# Side-chain preferences of a minibinder against the KCTD6 BTB domain

The target was the BTB domain of human BTB/POZ domain-containing protein KCTD6: DPVTLNVGGHLYTTSLTTLTRYPDSMLGAMFGGDFPTARDPQGNYFIDRDGPLFRYVLNFLRTSELTLPL

The starting design was a minibinder of 94 residues: MLEEFSEEEVIKRLSKRNGEMFKNFQEAVKEAIKVPNEFALNLLFKIMISILKKVLKIAKEEGRSEEDLRDYEQGLKFIKKLYEKLLKEVKEAQ

In silico complex, binder last:
Amino acid sequence: DPVTLNVGGHLYTTSLTTLTRYPDSMLGAMFGGDFPTARDPQGNYFIDRDGPLFRYVLNFLRTSELTLPL
Amino acid sequence: MLEEFSEEEVIKRLSKRNGEMFKNFQEAVKEAIKVPNEFALNLLFKIMISILKKVLKIAKEEGRSEEDLRDYEQGLKFIKKLYEKLLKEVKEAQ
Repeated sequence: DPVTLNVGGHLYTTSLTTLTRYPDSMLGAMFGGDFPTARDPQGNYFIDRDGPLFRYVLNFLRTSELTLPL
Repeated sequence: MLEEFSEEEVIKRLSKRNGEMFKNFQEAVKEAIKVPNEFALNLLFKIMISILKKVLKIAKEEGRSEEDLRDYEQGLKFIKKLYEKLLKEVKEAQ
């Protein structure tokens, strides 16, 4: 199922699977554990960080799936 | 004669083996240090280190050549060292 992230006011839609693929990362810990996840007034998951930069992070994360098989 | 890899050569070998993923990693890291953004830098490097550790584990289990294993091991070592260097620089810039 898709989830919508509000990262510093910028909205990104991705999957919970993508977010939790690397549980050692801060994203994996936030979405894969028991930690309460902040919400914006619209109910989106909120990350109080630099929004425009997050596009690059998400792009890297999405393409990491394509290279894991050697 | 044993070949020692410069930083430039390690990056070239990582790019060749990991193509588009490594290109996107490099772009994201460049942006993270330009801002600077410690959160993004930490996230990017933790993910890359996790990927390289998985690749190395699989390569060992499949019995990949010693040359392949050396490339993966040197890549992982380089990424860990680069993270420590860039993280220090980003913390000092903030």

The site centred on a largely hydrophobic helical stretch of the target bearing Leu53, Tyr56, Val57, Phe60 and Leu61. Around it lay Met26 and Leu27, from another helix, and the loop residues Tyr22, Arg49 and Leu68. The binder met this surface with its second and third helices and the loop joining them, and its Asn24 formed hydrogen bonds to target Asn59 and Thr63.

All structures and binding outcomes described here were computed, not measured. Each design added one mutation to the incumbent, the best design up to that point, and was compared with it. A mutation was carried forward only if its design became the new incumbent.

## The central helices and their connecting loop

The first design carried F25Q, in the binder's second helix, and scored far below the starting sequence. Phe25 had rested against target Phe60, whereas the glutamine variant could not be placed reliably on the target. A polar amide was probably a poor substitute for an aromatic ring in this hydrophobic part of the interface.

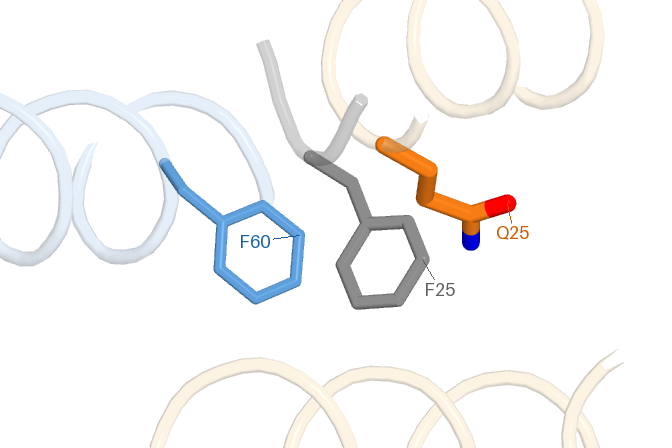
F25Q laid onto the earlier design's pose, with the old side chain in gray, the new one in orange and target Phe60 in blue. Only one of the repeated predictions is pictured each time, with dashes for its possible hydrogen bonds; the discussion ignores those that don't recur across predictions.

F39Y, near the start of the third helix, left predicted binding about the same. Phe39 had touched target Met26 and Arg49, and tyrosine kept only the arginine contact. The added hydroxyl seemed tolerable beside a charged neighbour but offered no advantage, so phenylalanine stayed.

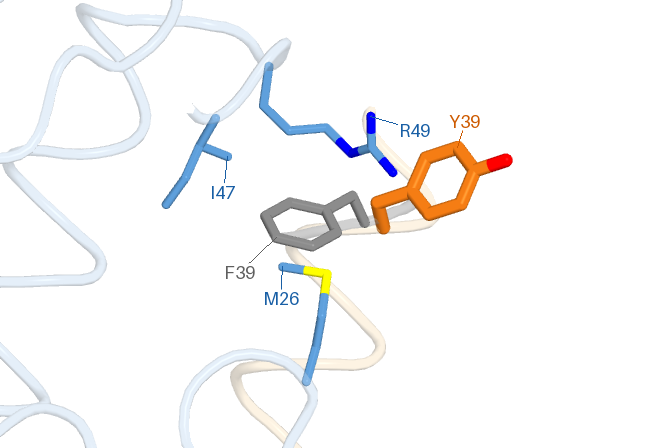
F39Y in the binder, shown with target Met26, Ile47 and Arg49.

Further along that helix, I47L scored about level with the incumbent. Binder Ile47 had lain against target Tyr22, Phe60 and Leu61, while leucine met Ser25 and Phe60. Elsewhere, binder Asn18 gained a hydrogen bond to target Thr67, and binder Lys54 reached target Tyr22. The gains and losses may have offset one another.

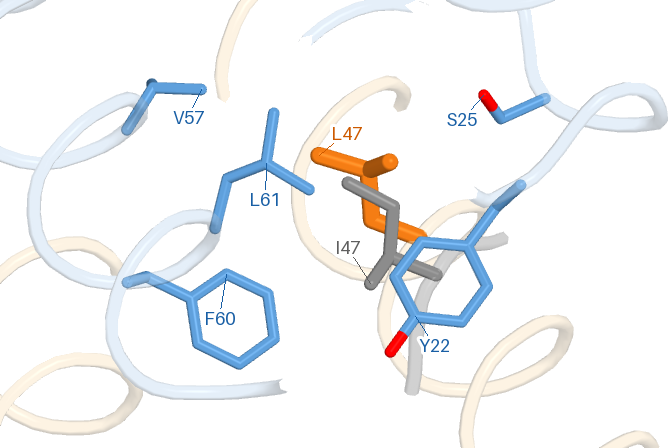
I47L among target Tyr22, Ser25, Val57, Phe60 and Leu61.

With E31W, in the second helix, the binder was predicted to bind far more weakly. Glu31 had leaned on target Tyr56, and no dependable arrangement of the complex emerged once it was replaced. Although tryptophan can pair well with tyrosine, its rigid indole may have needed more room than the flexible glutamate had occupied.

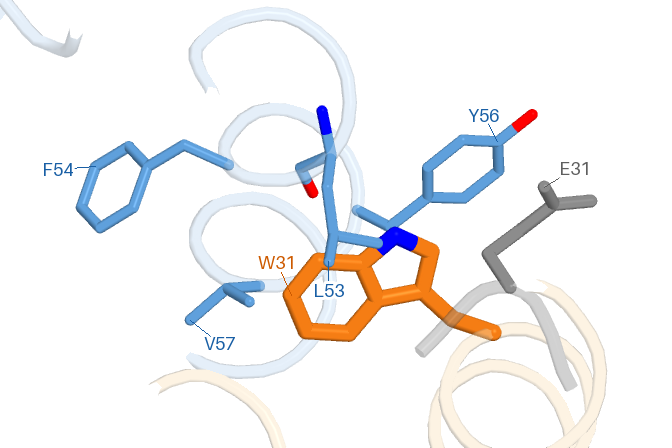
E31W superimposed on the earlier design's pose, with target Leu53, Phe54, Tyr56 and Val57.

N37D, in the loop between the second and third helices, scored above the starting design and became the incumbent. Aspartate touched target Leu53 just as asparagine had, while new contacts joined binder Ala32 to target Leu53 and binder Lys46 to target Ser25. The two side chains are similar in shape, so the negative charge may have mattered, perhaps through attraction to nearby target Arg49. No salt bridge between them appeared in this design, however.

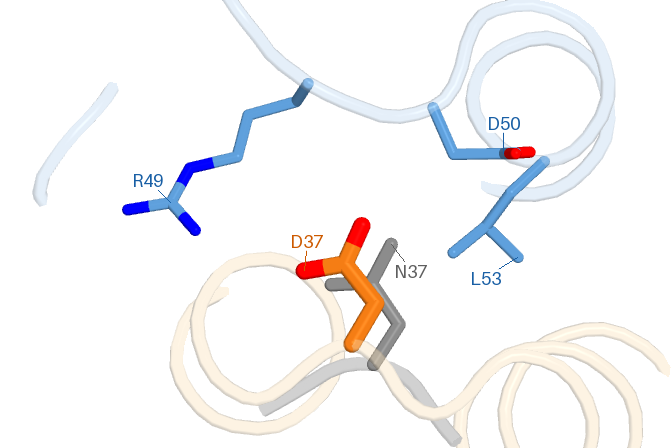
N37D beside target Arg49, Asp50 and Leu53.

## Target Phe60 and the surrounding rim

On the Asp37 background, S50I in the third helix made no appreciable difference to predicted binding. Isoleucine kept the serine's contact with target Tyr22 and extended to Asp24. Among other shifts, binder Arg64 formed a hydrogen bond to the backbone of target Pro69, while binder Leu43 and Lys46 lost touch with target Val57 and Ser25, respectively. The interface was rearranged without evident benefit, and Ser50 remained.

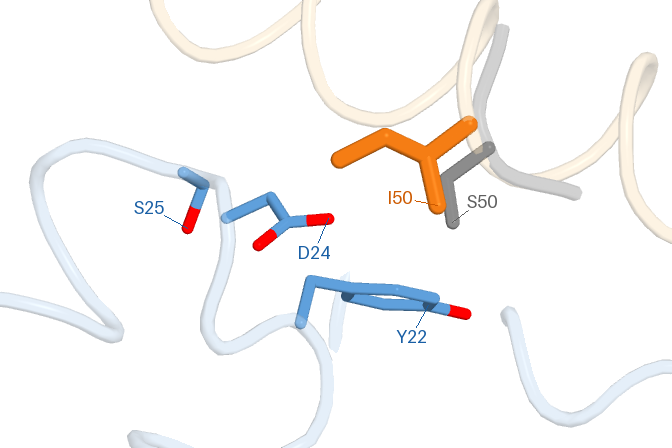
S50I next to target Tyr22, Asp24 and Ser25.

The M21A design also scored about the same as the incumbent. From the second helix, Met21 had reached target Phe60, Ser64 and Thr67, whereas alanine only grazed Phe60, Thr63 and Ser64. Either the long side chain contributed little, or a new contact between binder Arg17 and target Leu70 helped to compensate.

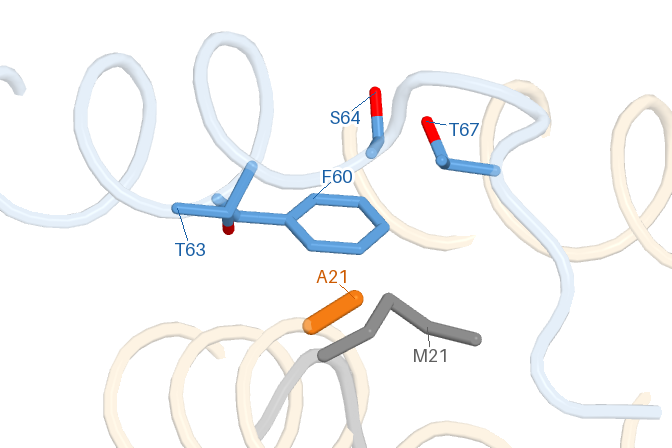
M21A facing target Phe60, Thr63, Ser64 and Thr67.

F25R, one turn along the same helix, was predicted to bind far more weakly. It removed the ring that had met target Phe60, and the resulting complex was too uncertain for contacts to be assigned. Since both a neutral polar residue and a charged one had fared badly here, loss of the hydrophobic ring was a likelier common cause than charge alone.

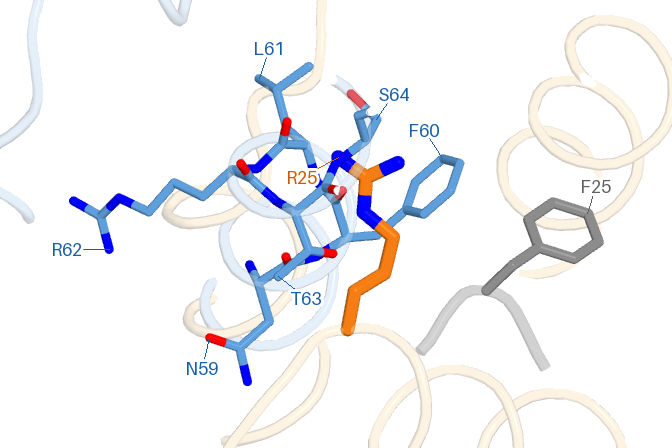
F25R laid onto the earlier design's pose, with target Asn59, Phe60, Leu61, Arg62, Thr63 and Ser64.

In the third helix, I47K scored far below the incumbent. Binder Ile47 had sat among target Tyr22, Phe60 and Leu61, but the lysine variant had no trustworthy binding mode. Leucine had been tolerated at this position, which suggested that the difficulty lay in burying a charge among nonpolar groups.

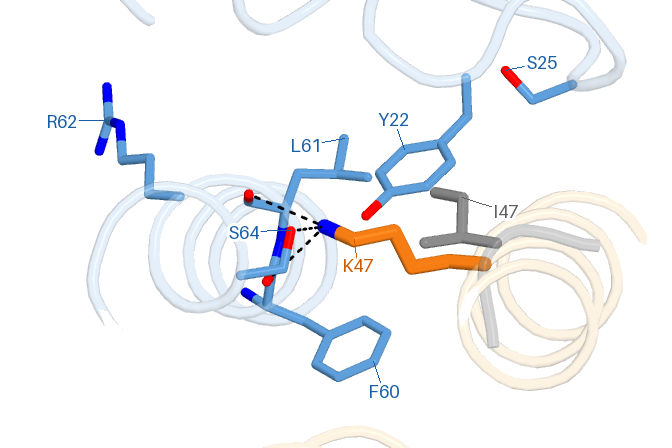
I47K with target Tyr22, Ser25, Phe60, Leu61, Arg62 and Ser64.

A turn further on, I51L left the prediction essentially unchanged. Ile51 had contacted target Tyr22, Phe60 and Ser64, and leucine merely brushed Tyr22 and Ser64. Close packing here appeared dispensable, at least when the replacement was equally hydrophobic.

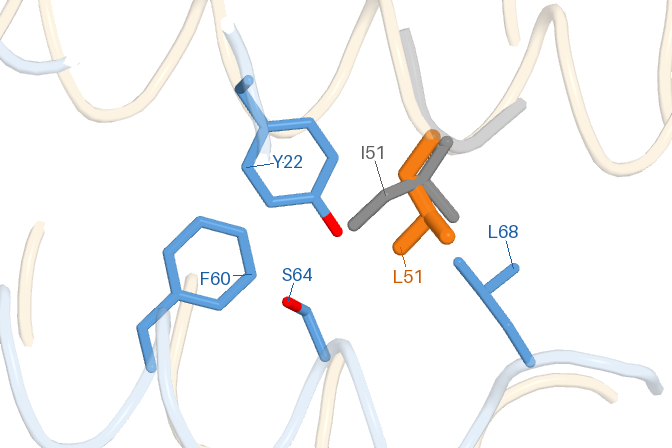
I51L near target Tyr22, Phe60, Ser64 and Leu68.

## The helical face from target Leu53 to Val57

E27N, in the second helix, scored on a par with the incumbent. Both glutamate and asparagine lay against target Tyr56. That contact apparently required neither the negative charge nor the extra length of Glu27.

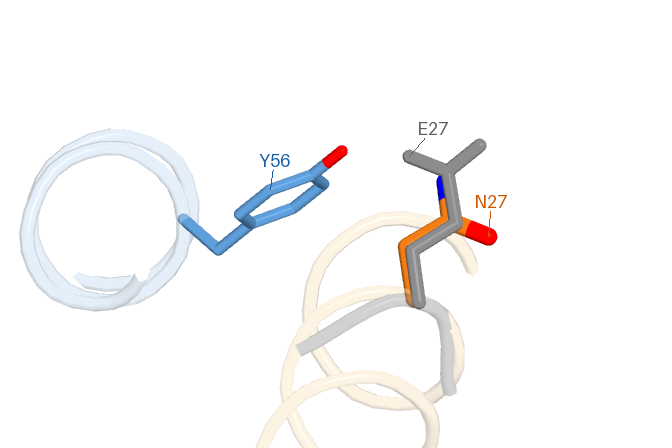
E27N alongside target Tyr56.

The L44Y design was predicted to bind much more weakly. Leu44, in the third helix, had fitted against target Val57 and Phe60, and with tyrosine the binder's placement became uncertain. The larger ring may have crowded this central patch, where its hydroxyl would also have had little chance of finding a hydrogen-bond partner.

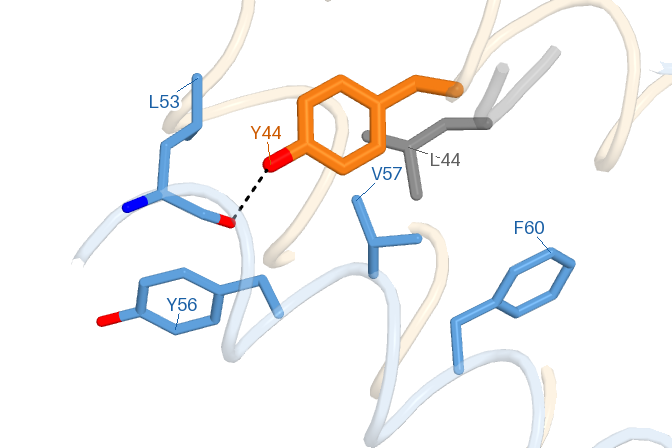
L44Y opposite target Leu53, Tyr56, Val57 and Phe60.

A28Y, in the second helix, likewise scored far below the incumbent. The methyl group of Ala28 had touched target Tyr56, while the variant yielded no credible complex. Alanine lets helices approach closely, and a bulky ring probably prevented that approach.

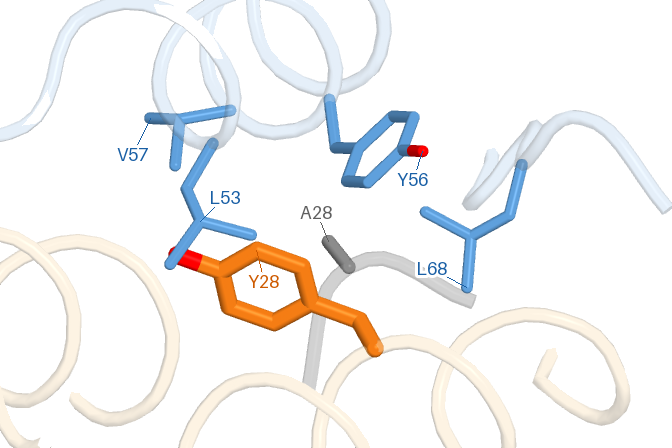
A28Y with target Leu53, Tyr56, Val57 and Leu68.

A40I, in the third helix, produced no clear change in predicted binding. Alanine had contacted only target Leu53, whereas isoleucine also reached Phe54 and Val57, and binder Asp37 formed a salt bridge with target Arg49. There seemed to be room for a larger residue, but the contacts did not explain why these additions brought no gain. The incumbent still carried N37D alone.

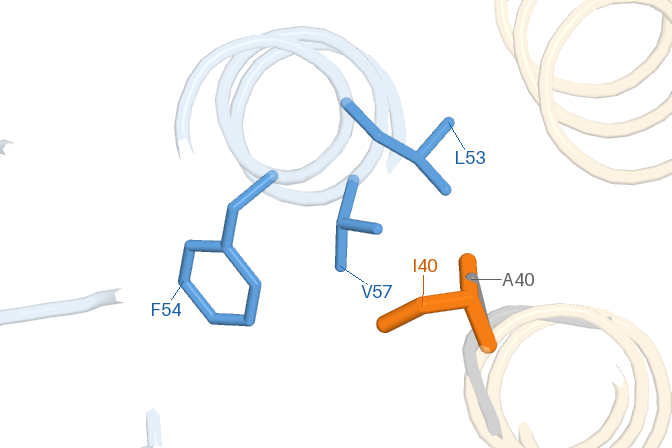
A40I against target Leu53, Phe54 and Val57.

## The patch around target Leu27 and the flanking loops

L43I, in the third helix, scored far above the incumbent and replaced it. Isoleucine touched the same target residues as leucine, Leu27 and Val57, so the visible gains lay among its neighbours. Binder Phe39 reached target Met30, binder Asn42 formed a hydrogen bond to the backbone of target Met26, and binder Lys46 met target Asp24. Isoleucine branches closer to the backbone than leucine does, and this change of shape may have let the helix settle more snugly against the target.

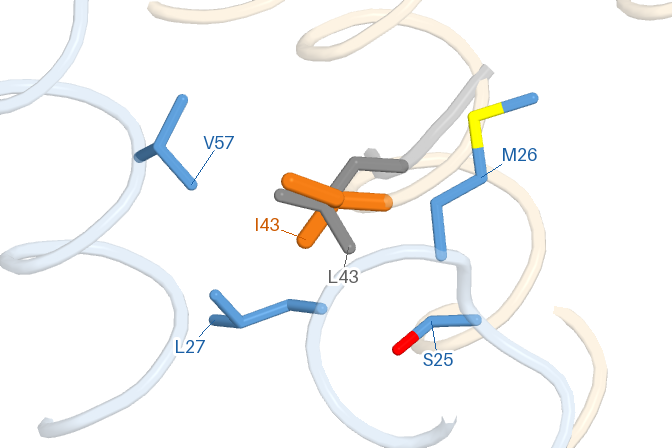
L43I with target Ser25, Met26, Leu27 and Val57.

When N18F was added in the first helix, the design was predicted to bind more tightly. Asn18 had contacted target Leu70, and phenylalanine lay against Pro69 instead. Aromatic rings often associate favourably with proline, which could account for the improvement at this nonpolar stretch of loop. Phe18 joined Asp37 and Ile43 in the incumbent.

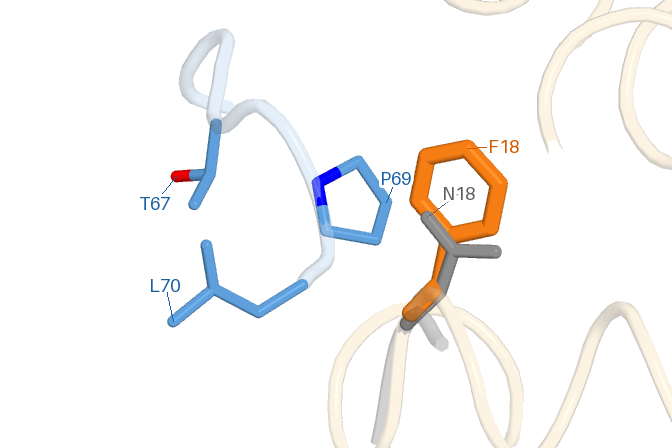
N18F beside target Thr67, Pro69 and Leu70.

I43W scored below this incumbent, and Ile43 was retained. Tryptophan kept the contacts with target Leu27 and Val57 and added Met26, Arg49 and Phe54. At the same time, binder Phe39 lost target Met30 and Ile47, and binder Asn42 no longer nestled against target Met26. The indole seemed to have gained its wider reach at the expense of its neighbours' fit.

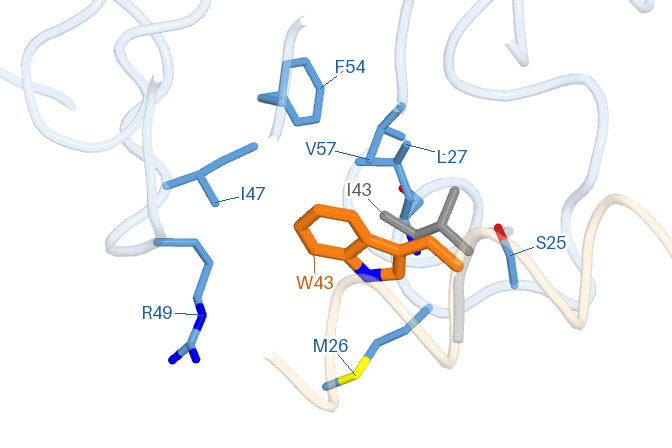
I43W amid target Ser25, Met26, Leu27, Ile47, Arg49, Phe54 and Val57.

I47A, in the binder's third helix, was predicted to bind more tightly than the incumbent and was kept. Alanine preserved the contacts with target Tyr22 and Phe60 but gave up Leu61, which binder Ile43 now reached. Binder Asn24 regained a hydrogen bond to target Asn59, while binder Glu27 and Ile51 parted from target Tyr56 and Ser64, respectively. A smaller side chain may have eased the seating of the surrounding residues. Together with the leucine and lysine results, obtained on earlier backgrounds, this suggested that position 47 needed nonpolar character but little bulk.

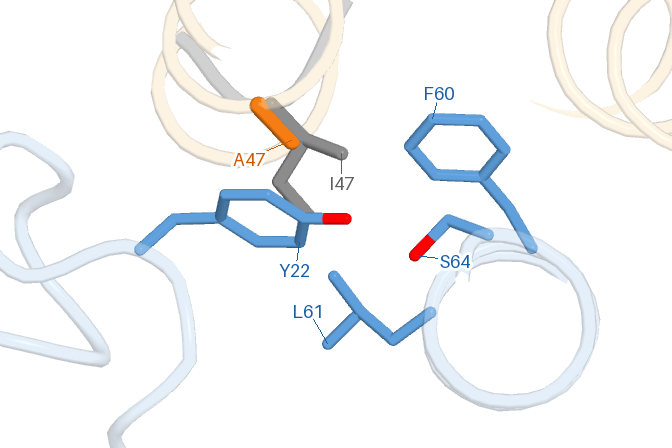
I47A facing target Tyr22, Phe60, Leu61 and Ser64.

## The interface as a whole

The best design combined N18F, N37D, L43I and I47A. It scored far above the starting design, and its interface was predicted with confidence.

Its sequence was: MLEEFSEEEVIKRLSKRFGEMFKNFQEAVKEAIKVPDEFALNILFKAMISILKKVLKIAKEEGRSEEDLRDYEQGLKFIKKLYEKLLKEVKEAQ

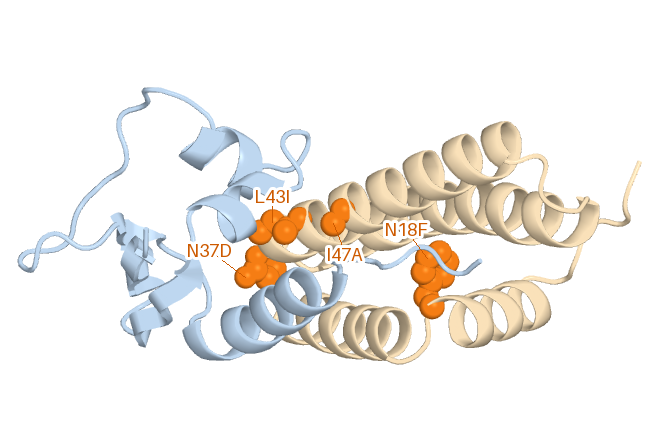
The final complex, with the target in pale blue, the binder in pale orange and the side chains changed by N18F, N37D, L43I and I47A as orange spheres.

The predictions favoured a closely fitted hydrophobic centre over target Tyr56, Val57 and Phe60. In the binder, this meant an aromatic ring at position 25, a small residue at 28, an aliphatic one at 44 and a small nonpolar one at 47. Shape appeared especially important at position 43, where isoleucine was preferred to both leucine and tryptophan against target Leu27 and Val57.

Around that centre, the predictions favoured aspartate at binder position 37, near target Arg49, and phenylalanine at 18, against target Pro69. Binder Asn24, Asn42 and Tyr72 supplied hydrogen bonds in the final model, although their contributions were not tested by mutation. Binder positions 21, 27, 39, 40, 50 and 51 each tolerated the one substitution tried, without benefit.

The changes to avoid, according to these models, were polar or charged residues at binder position 25, lysine at 47, and large aromatic side chains at 28, 31, 43 and 44. Added contacts did not reliably bring tighter predicted binding. This surface appeared instead to favour side chains that fitted their own space and left their neighbours free to reach the target.